Interviewer: A phenylalanine marks one end of a helical site on the HSA domain of helicase SWR1 from Kluyveromyces lactis.

The target sequence is: ISVYYKEQSKHTFQDHLVNQGIVLSKSFQDSRRSQIAKARRVAQIIESHFKHIAGAEERKLKEEEKRKKNLAR

The starting minibinder is: SSEEEDSLEERLAVARELVRENAPALEEKGAENGNPMLLDDFYLTAMFAARESRSVEEVRERVEFAAEIYLAQ

Computed backbone of the complex, before any changes:
Amino acid sequence: ISVYYKEQSKHTFQDHLVNQGIVLSKSFQDSRRSQIAKARRVAQIIESHFKHIAGAEERKLKEEEKRKKNLAR
Amino acid sequence: SSEEEDSLEERLAVARELVRENAPALEEKGAENGNPMLLDDFYLTAMFAARESRSVEEVRERVEFAAEIYLAQ
């Protein structure tokens, strides 16, 4: 048993800090996995966006070529 | 050409360059918004975007777009 009432508070505070350290370590690992998954999803969304733009531009150019070909008649 | 992809190392190098260029602005934005992980999140997204790209030109487009997304937060 602690000889000092402040020493009793220090032991309880130290236990709290150790438990927080354990919780933070596990939370950090889960947070990193979530961070990586989020970053990969953002990159995939960006890829889909640029693929959509490229496809739309290709269709627009094909329509313009058809129009020019028909007008040349 | 889609048949001749740039190497993974070249694509990653361009992404790293773009991260370095945007790092000051993202660090400032993160500090302003209380998000110290903003730059790290962008870095991960940039690396994924580079891996998914086929050329350094695609890397520039996707990573610059990613920078706009992260700076708008």

How do they meet?

Designer: The binder's second and third helices lie along the target from Gln35 to that phenylalanine, Phe50. All structures and binding outcomes here are computed predictions, not measurements.

Interviewer: What does Glu28Ala + Asp41Asn + Tyr70Met do to the binder?

Designer: It is predicted to bind far worse. In the parent sequence, Asp41 on helix 2 hydrogen-bonds to target Gln35, Tyr70 on helix 3 rests against target Val42, and Glu28 on helix 1 has no lasting contact. The variant cannot be placed reliably, so the cause is unclear.

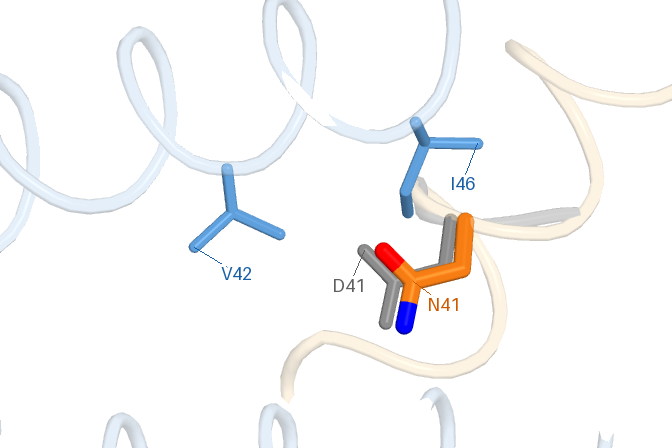
Asp41Asn with target Val42 and Ile46, showing the old side chain gray, the new orange and target residues blue. Only one of the repeated predictions is pictured each time, with dashes for its possible hydrogen bonds; the text counts only contacts that most of the models share.

Interviewer: And Asp41Ala + Glu61Trp + Arg62Asn?

Designer: The predicted effect is strongly negative. Alanine cannot keep Asp41's hydrogen bond, and the helix 3 changes replace two residues touching target Phe50. No dependable arrangement emerges to separate their effects.

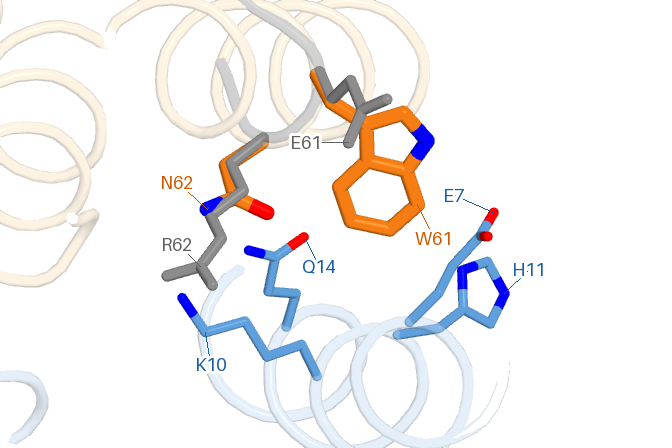
Arg62Asn and Glu61Trp with target Glu7, Lys10, His11 and Gln14.

Interviewer: What about Leu44Phe + Phe65Asn + Ile69Pro?

Designer: That is a much poorer predicted binder, with uncertain placement. Originally, Leu44 meets target Gln35 and Ala39, while Phe65 and Ile69 cover target Ile46. Lost hydrophobic cover or a helix-disrupting proline could be responsible.

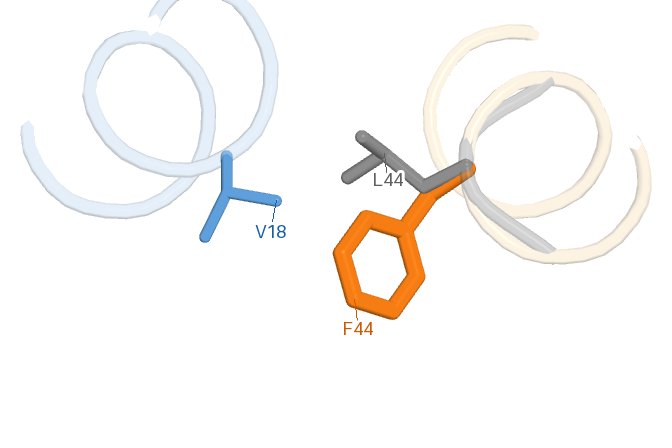
Leu44Phe with target Val18.

Interviewer: How does Pro24Gly + Phe65Tyr + Tyr70Phe fare?

Designer: The predicted effect is probably negative. Tyr65 keeps the contacts with target Ile46, His49 and Phe50, but Phe70 only grazes target Val42, and binder Thr45 loses its hydrogen bond to the target's Ala39 backbone. Position 24 stays off the interface.

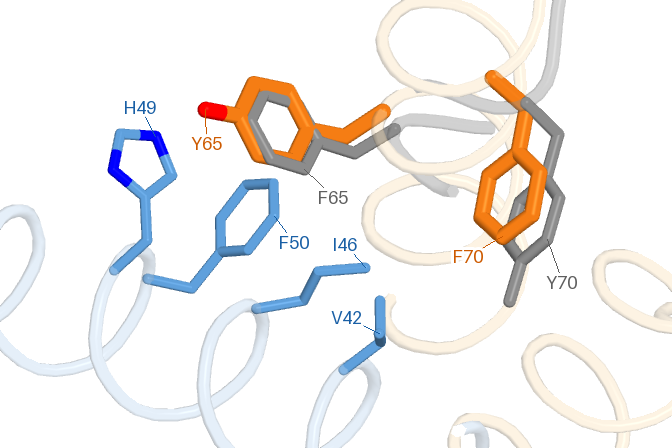
Phe65Tyr and Tyr70Phe with target Val42, Ile46, His49 and Phe50.

Interviewer: And Asp40Leu + Thr45Val + Ala49Leu, all on helix 2?

Designer: This is predicted to bind better and becomes the parent sequence. Ala49 hardly reaches target Ala43, whereas Leu49 covers it and Ile46, plausibly burying more nonpolar surface. Leu40 settles against target Gln35, and Val45 gives up threonine's hydrogen bond. The binder shifts, taking Arg62 and Ile69 off target Ile46, and no single change can claim the gain.

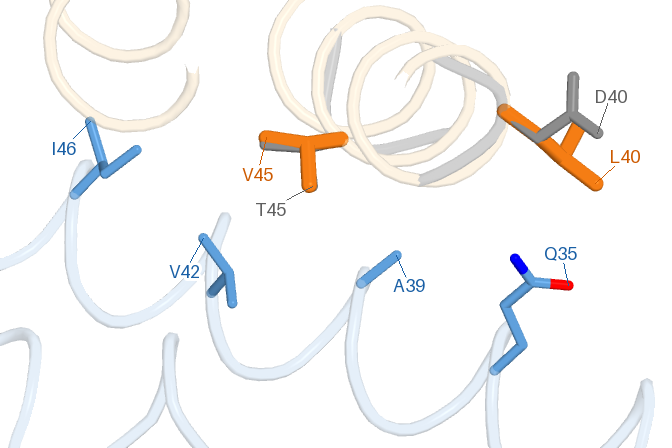
Thr45Val and Asp40Leu with target Gln35, Ala39, Val42 and Ile46.

Interviewer: What follows from Val45Thr + Glu52Arg + Glu61Asp?

Designer: It is predicted to bind more tightly, and all three carry forward. Glu52 on helix 2 sits near target Glu47, so arginine turns a likely repulsion into a salt bridge, which may explain the improvement. The restored Thr45 touches target Val42 and Ala43, and the shorter Asp61 still reaches target Phe50.

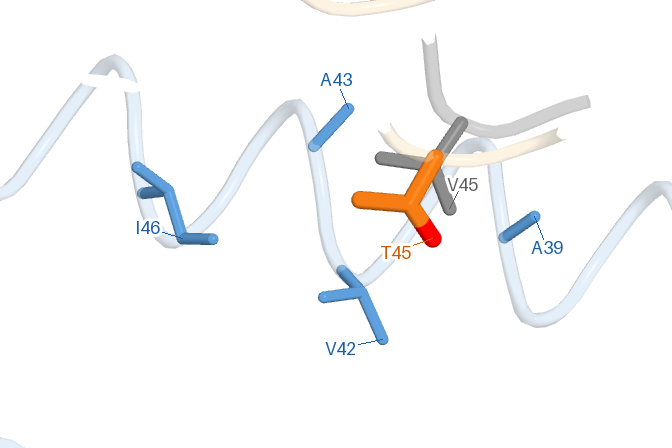
Val45Thr with target Ala39, Val42, Ala43 and Ile46.

Interviewer: What about Asp41Asn + Asp61Glu + Tyr70Phe?

Designer: Predicted binding is about the same, so the parent sequence stays. Asn41 touches target Gln35 without the hydrogen bond, and binder Met37 replaces Leu40 against that glutamine. Positions 61 and 70 keep their contacts.

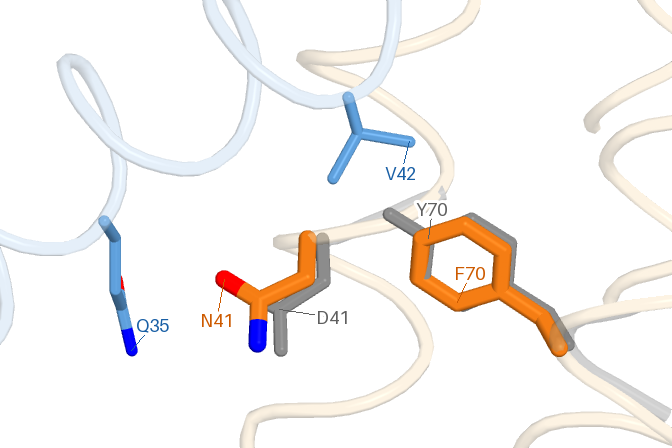
Asp41Asn and Tyr70Phe with target Gln35 and Val42.

Interviewer: And Leu40Ser + Thr45Leu + Phe65Leu?

Designer: It is predicted to bind far more weakly, with no trustworthy placement. Serine offers target Gln35 less surface, Leu45 may crowd target Val42 and Ala43, and Leu65 lacks the ring that lies against target His49 and Phe50. Any of these could contribute.

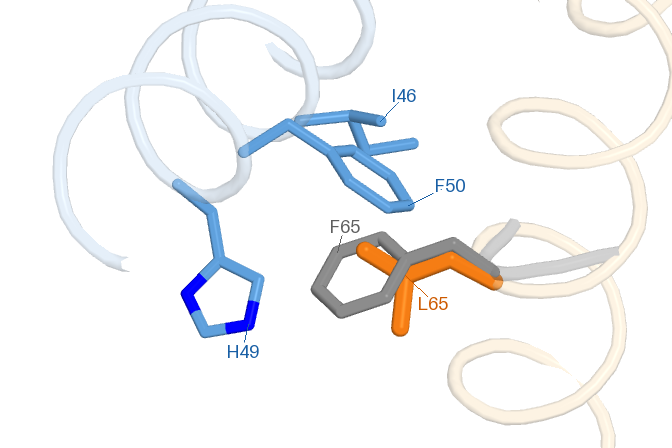
Phe65Leu with target Ile46, His49 and Phe50.

Interviewer: How about Thr45Leu + Arg52Asn + Asp61Ile?

Designer: Again the predicted effect is strongly negative, and the geometry is uncertain. Asparagine cannot keep the salt bridge to target Glu47, and isoleucine puts a branched side chain where Asp61 meets target Phe50. Both Leu45 variants fare badly, suggesting limited room there, though neither isolates that change.

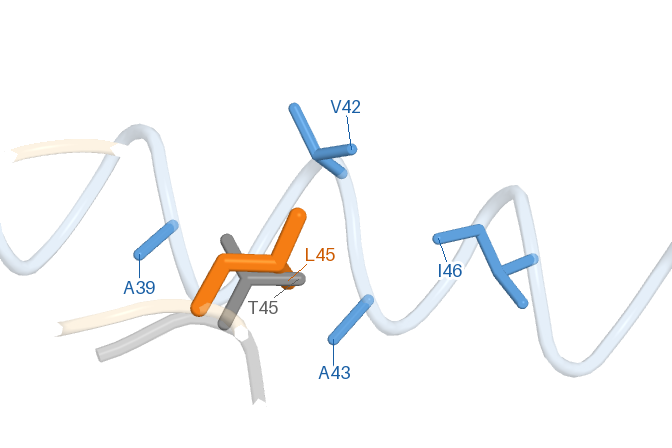
Thr45Leu with target Ala39, Val42, Ala43 and Ile46.

Interviewer: What does Leu40Asp + Arg52Ser + Phe65Tyr do?

Designer: It gives a better predicted binder, the new parent sequence. Ser52 hydrogen-bonds to target Glu47, so a salt bridge appears unnecessary. Tyr65 keeps phenylalanine's partners, Asp40 only brushes target Gln35, and binder Tyr70 settles back onto target Val42. These contacts don't reveal which change helps.

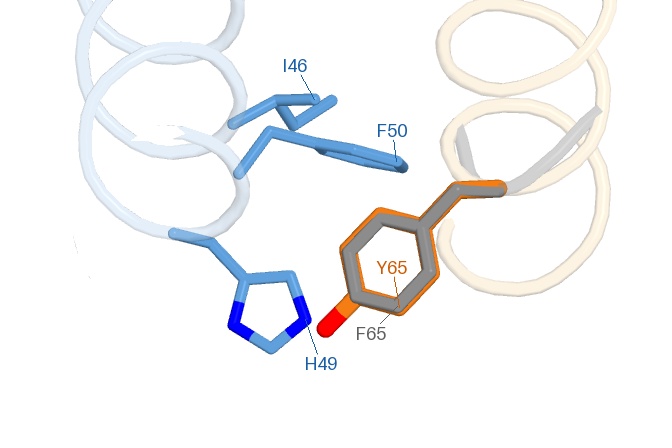
Phe65Tyr with target Ile46, His49 and Phe50.

Interviewer: And Glu28Ala + Asp41Asn + Ser52Arg?

Designer: This is predicted to bind slightly worse. Arg52 regains the salt bridge, but Asn41 loses the hydrogen bond to target Gln35, while position 28 remains uninvolved. The binder moves, its Asn35 bonding to the backbone of target Leu24 and Ser25 as its Tyr70 leaves target Val42. The losses may narrowly outweigh the gains.

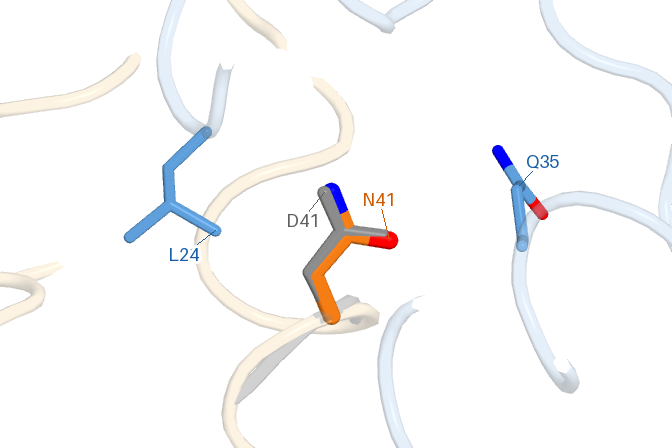
Asp41Asn with target Leu24 and Gln35.

Interviewer: What comes of Ala23Arg + Ala31Ile + Asp40Glu?

Designer: The predicted effect is roughly neutral, and nothing carries forward. Neither helix 1 position engages the target. The longer Glu40 lies against target Gln35 and forms a salt bridge with target Arg32, without evident benefit, perhaps because water competes for such charges.

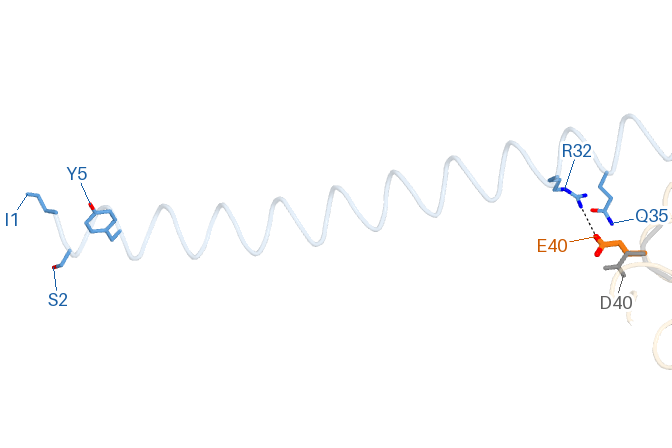
Asp40Glu with target Ile1, Ser2, Tyr5, Arg32 and Gln35.

Interviewer: How does Pro24Ala + Asp41Asn + Ser52Arg compare?

Designer: Predicted binding is essentially unchanged, so the parent sequence stands. Position 41's hydrogen bond disappears, as do Leu44's contact with target Gln35 and Phe48's with target Ile36. The Arg52 salt bridge and new contacts from Tyr65 and Ile69 to target Val18 may compensate.

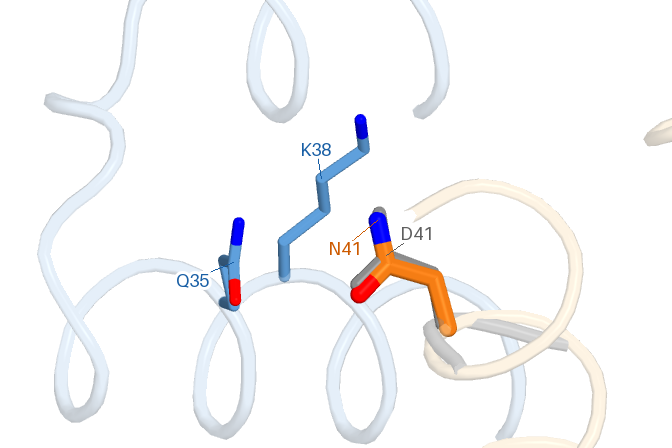
Asp41Asn with target Gln35 and Lys38.

Interviewer: And Asp41Asn + Phe48Met + Ser52Arg?

Designer: It is predicted to bind more weakly. Phe48 on helix 2 spans target Ile36, Ala39 and Arg40, whereas methionine misses Ile36. Asn41 keeps the hydrogen bond here, and Arg52 pairs with target Glu47 but nears the like-charged target Arg40. The previous variant shares those two changes at no net cost, which points tentatively to the lost ring.

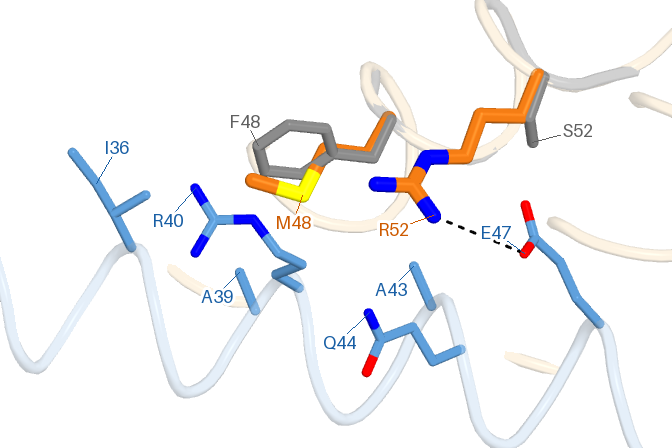
Phe48Met and Ser52Arg with target Ile36, Ala39, Arg40, Ala43, Gln44 and Glu47.

Interviewer: Which design is best overall?

Designer: The one with the net changes Ala49Leu + Glu52Ser + Glu61Asp + Phe65Tyr. It is predicted to bind far better than the start, with moderate confidence in its interface.

Its sequence is: SSEEEDSLEERLAVARELVRENAPALEEKGAENGNPMLLDDFYLTAMFLARSSRSVEEVRDRVEYAAEIYLAQ

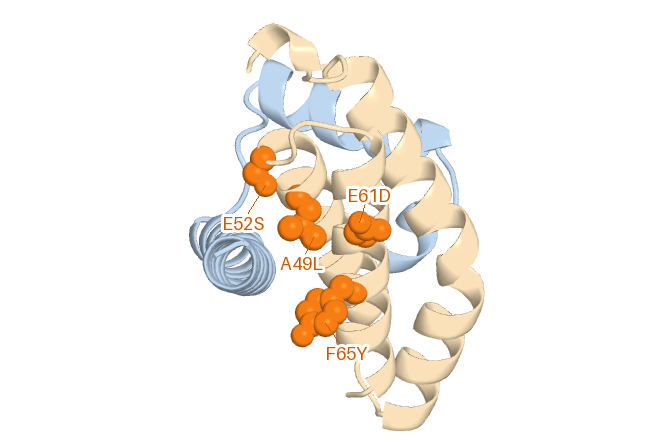
The final complex, with the target pale blue, the binder pale orange and side chains differing from the start as orange spheres.

Interviewer: What does this target want from a binder?

Designer: The predictions favor nonpolar cover along its helix: Leu44 and an aromatic Phe48 over target Ile36 and Ala39, Leu49 over target Ala43 and Ile46, and a ring at 65 against target Ile46, His49 and Phe50, supported by binder Ile69 and Tyr70. Position 45 seems to need something compact, such as threonine or valine.

Polar partners flank that strip: Asp41 for target Gln35, though asparagine is sometimes tolerated, and serine or arginine at 52 for target Glu47. Since changes come in groups, the cautions are inferences: avoid negative charge at 52, leucine at 45, losing the rings at 48 or 65, and proline within helix 3.